# Editing a minibinder against a Bacteroidales AAA-ATPase-like protein

The starting design is a 73-residue minibinder that lays strands and loops against an AAA-ATPase-like domain-containing protein from Bacteroidales. The structures are computed, and every effect on binding reflects a prediction model's rating of the interface, not a measurement.

Target sequence, possibly a single domain of the protein: MSNKIYPIGIQNFEKIRNDGYFYIDKTALMYQMVKTGSYYFLSRPRRFGKSLLISTLEAYFQGKKELFEGLAVEKLEKDWIKHPILHLDLNIEKYDTLESLDKILNDNLEYWESQYGTRPSETSFSLRFAGIIQRACEKTGQRVVILVDEYDKPML

Starting design: EELLEVEEEEGEDEEGRRFRRLKLSSSSKKPPVYAVVPVPSSSSSKRFLEVSLEKDEDGSGWTLSFTFYFDKN

Predicted starting complex, target first:
């Protein structure tokens, strides 16, 4: 018991599971939210850390069943479909000008294009985004999951 | 087979916040080629990104919108 490791400051699900940290199993709640939402709008449950929730959903939609061994969702999800994941992380940099926003959008799109390709005709952010989604869907045969990770700012 | 239509705009809301909006639309009733998992802040918190998924008025398709606010106000 004295050598048990608690995940203080660790908010990544895959790291927690691979490195044997203690994990409070909320995966049944996660599964219920996923299966009842038609567009996966999730309010963050109390005591479910935002980063931990996002990384748990990422592992789940990636079909990484092994990370959920012994957790409630293992008995609930039977298919473990591997979805392409587009993770839009807005927490790393602030954007307060059009230029800084366009840089963040371009950086995310370039990353996804390195995985799913690009076409010369995709000359706007919206065209690039749509093309990435279409090619990811074609490559995998699965719906694309877009995970939005935005910094929460408290009121006042 | 599934046709994604796009629209992109820049504007200002009623509070003077500037934004860029990306819209992706499909005219197919089949499930969209994507799913969005937003993690919204509280309704009283200032947001830098608003995401909406709406069905068209006649129920024949979908519009997914990303509104990026870039004014610090």
């Amino acid at each position: 018991m004295s050598n048990k490791i608690y995940p203080i400051g660790i908010q990544n699900f895959e790291k927690i599971r691979n490195d044997g940290y203690f994990y409070i199993d909320k995966t049944a709640l996660m599964y219920q939210m996923v299966k009842t939402g038609s567009y996966y709008f999730l309010s963050r449950p109390r005591r479910f850390g935002k980063s931990l929730l996002i990384s748990t959903l990422e592992a789940y939609f990636q079909g990484k069943k092994e990370l959920f061994e012994g957790l409630a969702v293992e008995k609930l999800e039977k298919d473990w479909i591997k979805h392409p994941i587009l993770h839009l992380d807005l927490n790393i940099e602030k954007y307060d000008t059009l230029e800084s926003l366009d840089k963040i959008l371009n950086d995310n799109l370039e990353y996804w294009e390195s995985q799913y390709g690009t076409r010369p005709s995709e000359t706007s952010f919206s065209l690039r985004f749509a093309g990435i989604i279409q090619r990811a869907c074609e490559k995998t045969g699965q719906r694309v999951v877009i995970l939005v990770d935005e910094y929460d700012k408290p009121m006042l | 087979e599934e046709l994604l239509e796009v629209e992109e705009e820049e504007g200002e809301d009623e509070e003077g916040r500037r934004f860029r909006r990306l819209k992706l639309s499909s005219s197919s009733k089949k499930p969209p080629v994507y799913a969005v998992v937003p993690v919204p802040s509280s309704s009283s918190s200032k947001r830098f990104l608003e995401v909406s998924l709406e069905k068209d008025e006649d129920g024949s398709g979908w519009t997914l919108s990303f509104t990026f606010y870039f004014d610090k106000n």

The binder's L4, V6, L22 and L24 rest on the target's helical stretch from F125 to A130. Binder F66, F68 and F70 cover a largely hydrophobic surface that includes target L88, L101, L105, F129 and I146. Among the polar links, binder E8 hydrogen-bonds to target S126, and binder R20 forms a salt bridge with target D102.

Each mutant is built on and compared with the best design so far, called the template. Edits always refer to binder residues.

## F70L

Binder F70 sits in a loop, touching target Y95, D96, T97, L98 and L101, with a backbone hydrogen bond to T97. Shrinking it to leucine is predicted to be advantageous, and this mutant becomes the template.

L70 gives up Y95 and the backbone bond but keeps the other contacts. Next door, binder D71 gains a backbone hydrogen bond with target Y95, and binder R18 reaches target L98. Leucine may supply enough hydrophobic surface while letting the loop settle more comfortably.

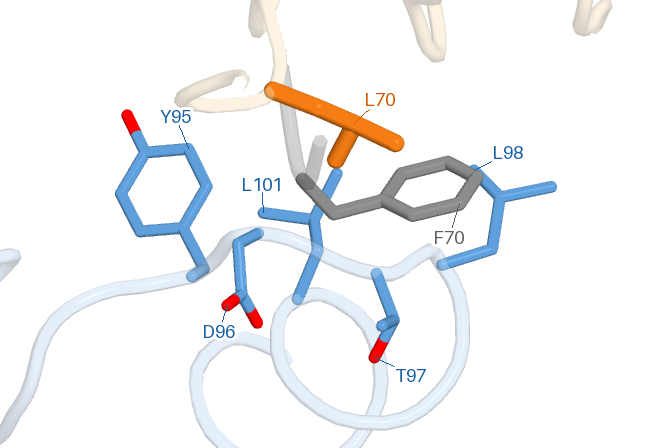
F70L beside target Y95, D96, T97, L98 and L101, with the old side chain in gray, the new one in orange and target residues in blue. Each close-up shows one of several predicted models, with close polar atoms joined by dashes; the text goes by what most predictions agree on, which may be fewer bonds.

## Y34V/V36A

Binder Y34 lies against target H83, R143 and V145 and pairs its backbone with V144, while binder V36, in the third strand, touches target I146. Trimming both leaves predicted binding essentially unchanged, so the template stays.

The new valine only grazes the target around Y39 to F41 and I146. A36 meets target F41 and V148 and bonds to the L42 backbone. The segment seems to find another seat, with new contacts offsetting the old.

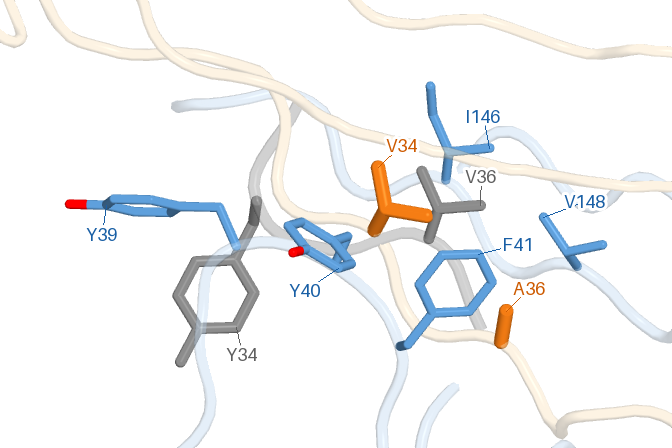
Y34V/V36A near target Y39, Y40, F41, I146 and V148, with the old binder laid onto the new pose.

## E2D/L22F

Binder E2 makes a backbone hydrogen bond to target Q134, and binder L22, in the second strand, leans on target F125. The double mutant is a better predicted binder and takes over as the template, carrying F70L with it.

D2 keeps the same bond, whereas F22 touches target L105 as well as F125. Binder E8 also gains a hydrogen bond to target S124. A ring bridging these hydrophobic helix residues is a plausible source of the gain, though neither edit is tested alone.

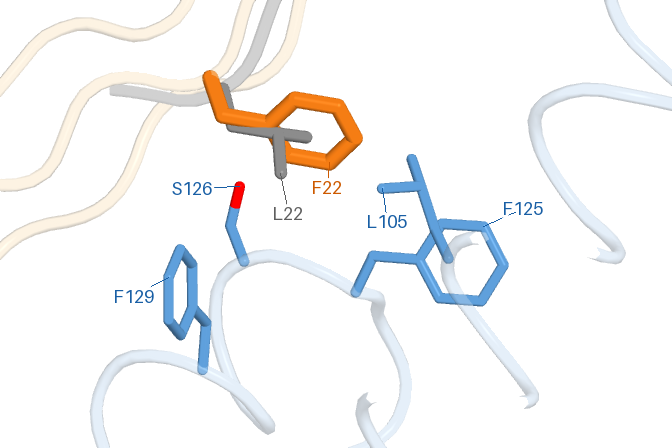
L22F among target L105, F125, S126 and F129.

## P40E

Binder P40, just past the third strand, nestles against target L42 and E150. With glutamate there, predicted binding is reduced.

The new carboxylate lies close to that of target E150, and binder P38 loses its contact with the same residue. Repulsion between like charges probably outweighs the hydrogen bonds gained nearby, and the loop may also miss proline's rigidity.

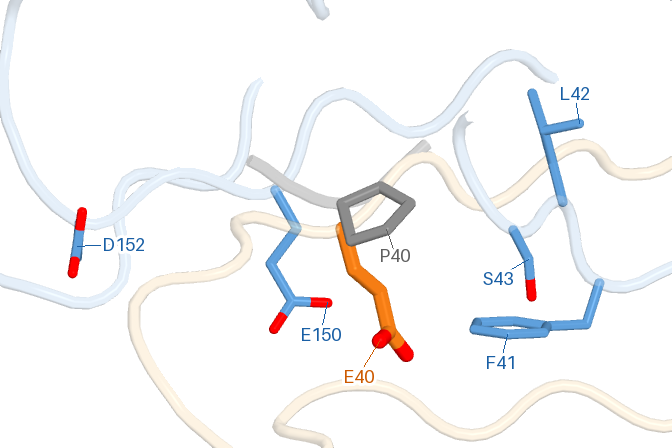
P40E near target L42, E150 and D152.

## A35K/L53Q

Binder A35 touches target F61 and pairs its backbone with target I146. Binder L53, in the fourth strand, has no steady contact with the target. The calculation disfavors the pair of edits.

The lysine keeps the I146 pairing but trades F61 for packing and a hydrogen bond with target V34. Q53 stays clear of the target, and binder P38 and L49 lose their packing against target E150. Either edit could be responsible.

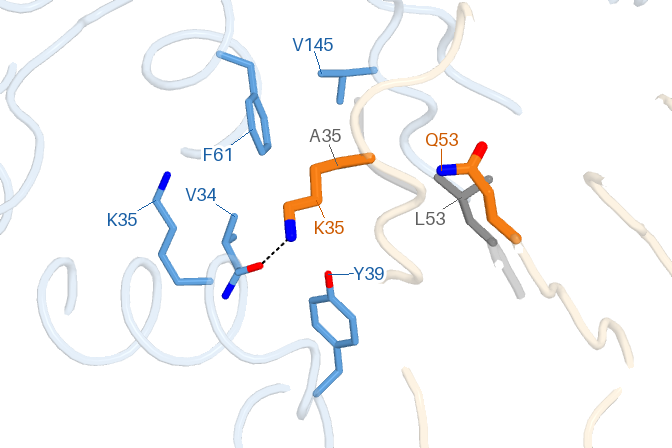
A35K/L53Q with target V34, K35, Y39, F61 and V145.

## L53Q

Here binder L53, which has no lasting hold on the target, becomes glutamine on its own. The result is a much poorer predicted binder.

Q53 now touches target Y39, but binder V37 loses its contact with target F61 and its backbone pairing with I146. The leucine may support the binder's own fold and so position the third strand. Since the loss is milder with A35K present, that lysine cannot simply be blamed for the previous result.

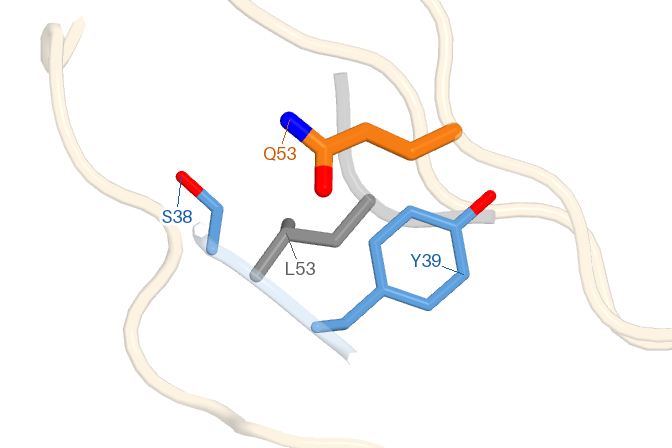
L53Q beside target S38 and Y39.

## S45F

Binder S45 belongs to a serine-rich loop and rests on target D152. Phenylalanine in its place is predicted to be severely damaging.

The ring touches more of the target, spanning D152, K153 and P154, yet distant contacts disappear, including those of binder P32 and V33 with target I133. A bulky hydrophobic group may sit awkwardly on this charged loop and shift the whole binder.

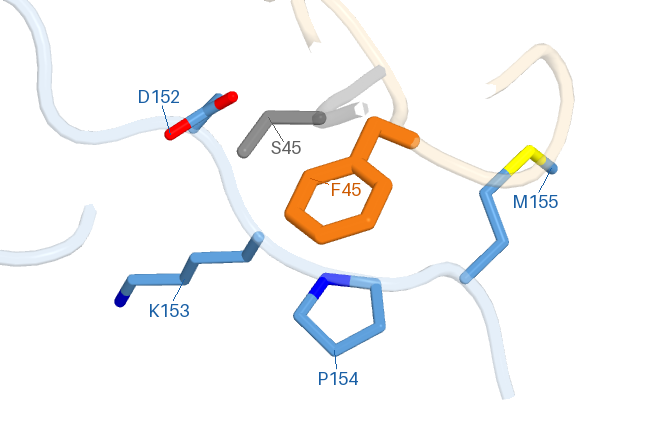
S45F against target D152, K153, P154 and M155.

## N73Q

The binder's last residue, N73, only brushes target K94 and K153. Lengthening it to glutamine reduces predicted binding.

Q73 just skims target D96. Elsewhere, the backbone bonds from binder V39 to target E150 and from binder K46 to target K153 vanish, while binder F48 and L49 gain bonds to E150. The contacts do not explain why so modest an edit has this effect.

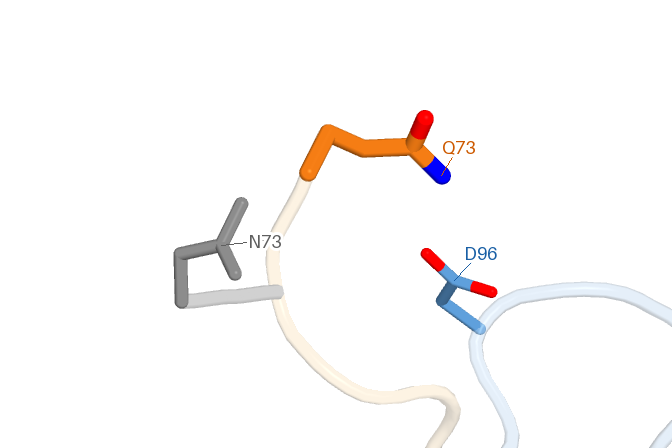
N73Q near target D96, with the old binder laid onto the new pose.

## F22R/F66N

Binder F22 covers target L105 and F125, and binder F66, in the fifth strand, covers target F129 and I146. Replacing them with arginine and asparagine is strongly disfavored by the calculation.

The model cannot place this mutant on the target with confidence, so its contacts cannot be read. Burying charged and polar groups against hydrophobic residues is probably costly, although the share of each edit is unknown.

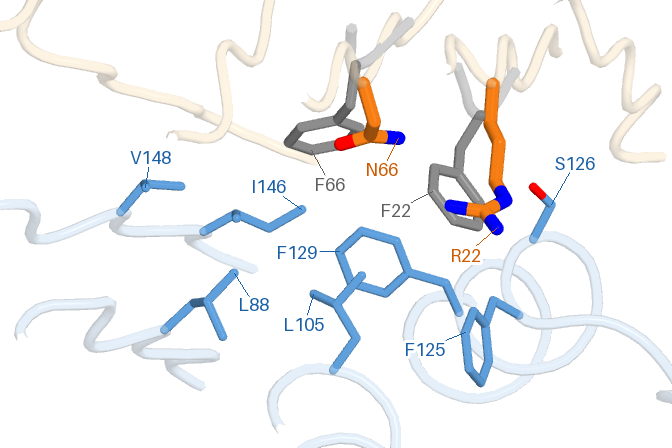
F22R/F66N with target L105, F125, F129 and I146.

## F19L

Binder F19, in the second strand, makes only glancing contact with target L98. The leucine mutant is a poorer predicted binder.

L19 has no steady target contact. Farther off, binder Y34 loses its hydrogen bond to target K35, and binder F48 leaves target K153. The ring may help organize the binder itself, but the contacts offer no direct explanation.

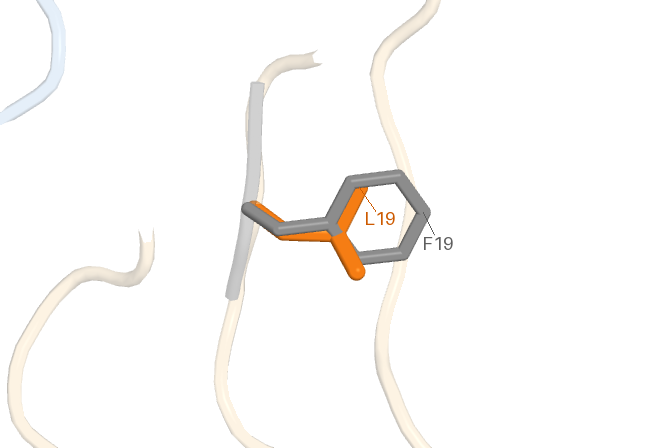
F19L, with no target residue close enough to be drawn.

## Y34W/F68A

In this template, binder Y34 hydrogen-bonds to target K35, touches F61, H83, R143 and V145, and pairs with the V144 backbone. Binder F68 sits among target L88, L90, L101 and L105. Predicted binding falls sharply when both are changed.

W34 retains only V144 and V145, and A68 reaches only L101. Removing the ring from that leucine cluster likely leaves a gap, though the tryptophan may contribute to the loss too.

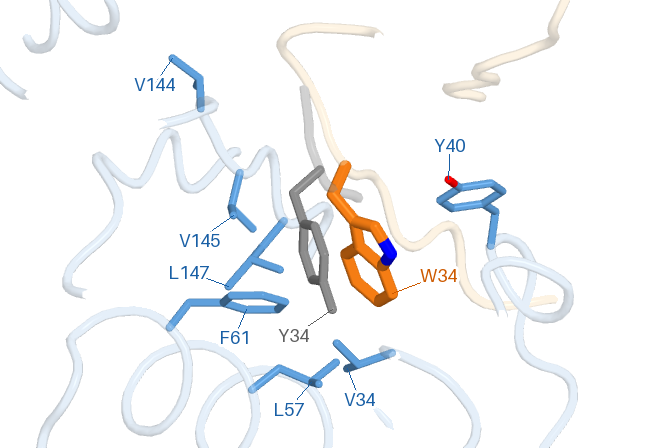
Y34W near target F61, V144 and V145, with the old binder laid onto the new pose.

## R18Q/S41A

Binder R18 hardly touches target L98, while binder S41 rests on target D152 and makes a backbone hydrogen bond to it. These edits are predicted to be tolerated, with no clear gain, and are not carried forward.

Q18 has no steady partner, and A41 still lies against D152 without the bond. Neither original side chain appears essential.

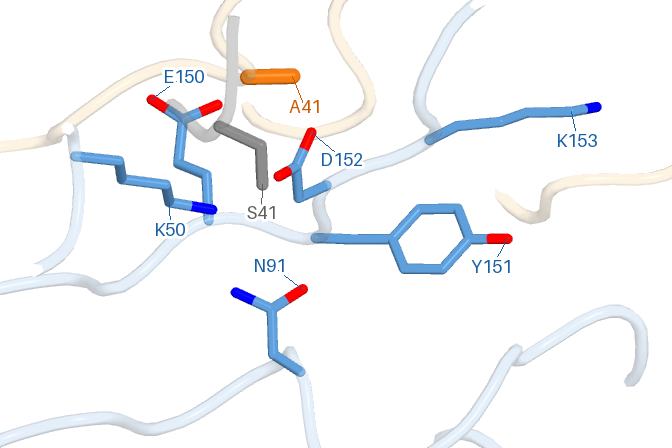
S41A near target E150, Y151, D152 and K153.

## A35I

Binder A35, which touches target F61 and pairs with the I146 backbone, now becomes isoleucine. This edit is predicted to be damaging.

I35 bonds instead to the backbones of target Y39 and F41 and lies against Y40 and I146, while binder Y34 and V36 take over the pairing with I146. The larger, branched side chain seems to push the strand into a less favorable alignment.

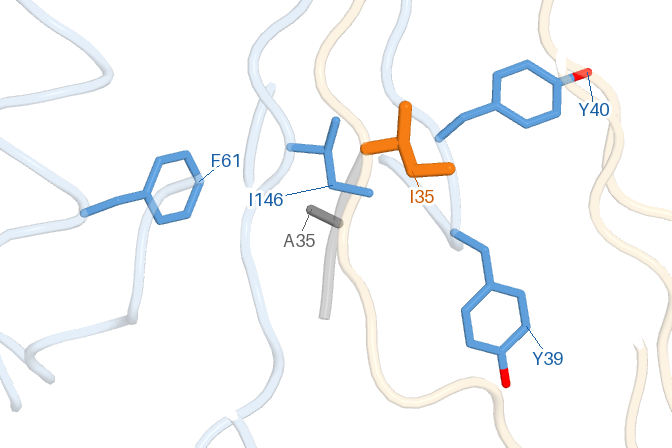
A35I among target Y39, Y40, F61 and I146.

## Y34F/Y69L

This mutant removes the hydroxyl from binder Y34, which bonds to target K35 and lies among F61, H83, R143 and V145. It also replaces binder Y69, which just grazes target Y95. Predicted binding is greatly reduced.

F34 keeps R143 and V145 but loses K35, F61 and H83, and L69 still only grazes Y95. Binder V39 also loses its backbone bond to target E150. The hydroxyl may matter in this pose, but Y34V/V36A was tolerated without it on an earlier template, so Y69L could equally be the cause.

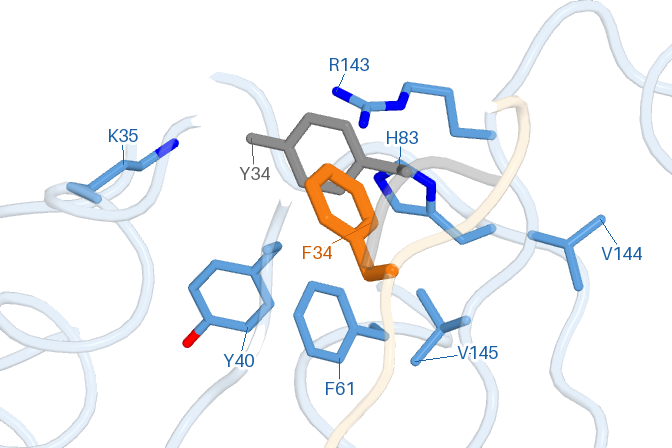
Y34F with target K35, F61, H83, R143 and V145.

## E1R

The binder's first residue, E1, makes fleeting contact with target E138. Reversing its charge leaves predicted binding about the same, and the template is kept.

R1 forms no lasting contact, even with an opposite charge available. The chain end is probably too mobile to hold a salt bridge.

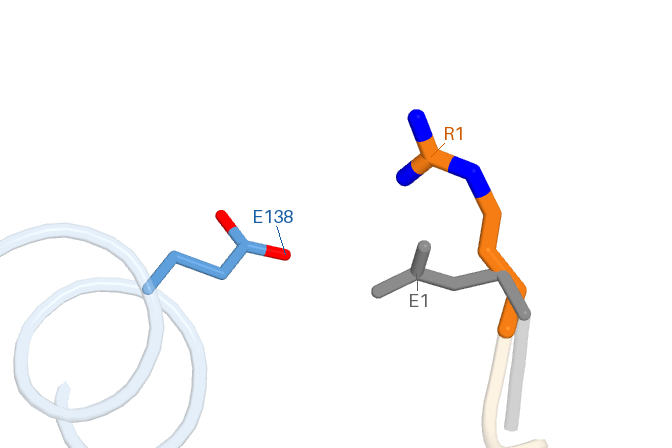
E1R near target E138.

## K46P

Binder K46 lies against target K153, and their backbones share a hydrogen bond. The calculation disfavors proline here.

P46 scarcely reaches K153, and binder P38 and V39 lose packing and backbone pairing, respectively, with target E150. Proline lacks an amide hydrogen and restricts the backbone, either of which could unsettle this loop.

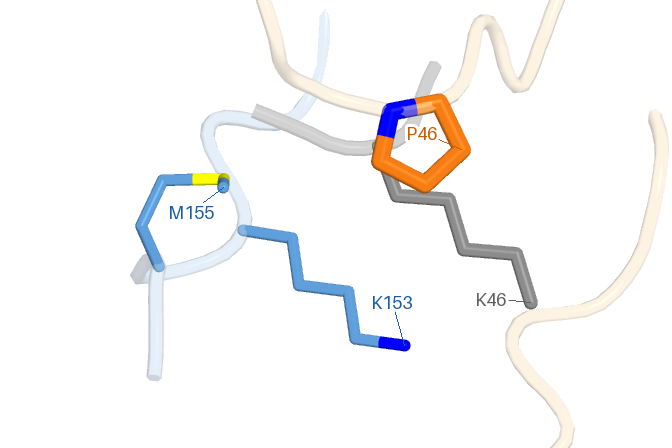
K46P near target K153 and M155.

## The final design

The best design is E2D/L22F/F70L, a far better predicted binder than the start, with a confidently modelled interface.

Final sequence: EDLLEVEEEEGEDEEGRRFRRFKLSSSSKKPPVYAVVPVPSSSSSKRFLEVSLEKDEDGSGWTLSFTFYLDKN

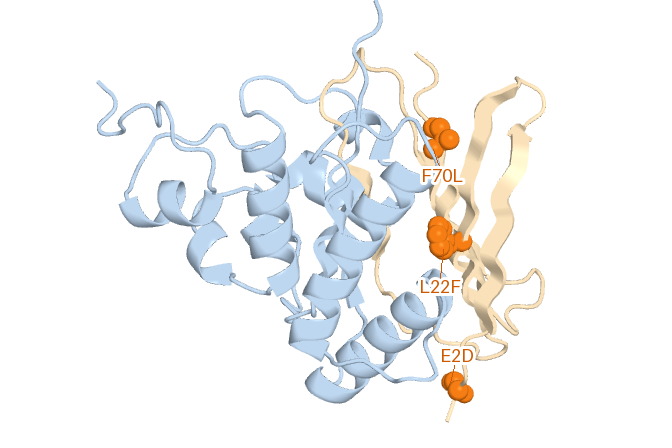
The whole final complex, with the target in pale blue, the binder in pale orange and the side chains that differ from the start as orange spheres.

## What this target wants

The predictions favor hydrophobic side chains over the target's L88, L90, L101, L105, F125, F129 and I146. Phenylalanines at binder positions 22, 66 and 68 cover this surface, flanked by L4, V6 and L24, while position 70 does better with leucine than phenylalanine. Polar contacts line the rim: binder E8 with target S124 and S126, R20 with D102, R47 with E150, and D71 with K153.

The favored pose also pairs the backbone of binder residues 32 to 39 with target V144, I146, V148 and E150. It does best with a small alanine at binder position 35 and proline at 40, and it keeps a small serine at 45 and a backbone free to hydrogen-bond at 46.

The calculations argue against an acid next to target E150, a bulky ring against the D152 loop, and polar or tiny replacements for the central phenylalanines, though those were tested only in pairs of edits. They also favor keeping binder F19, L53 and N73, since a residue that barely meets the target is not necessarily free to change.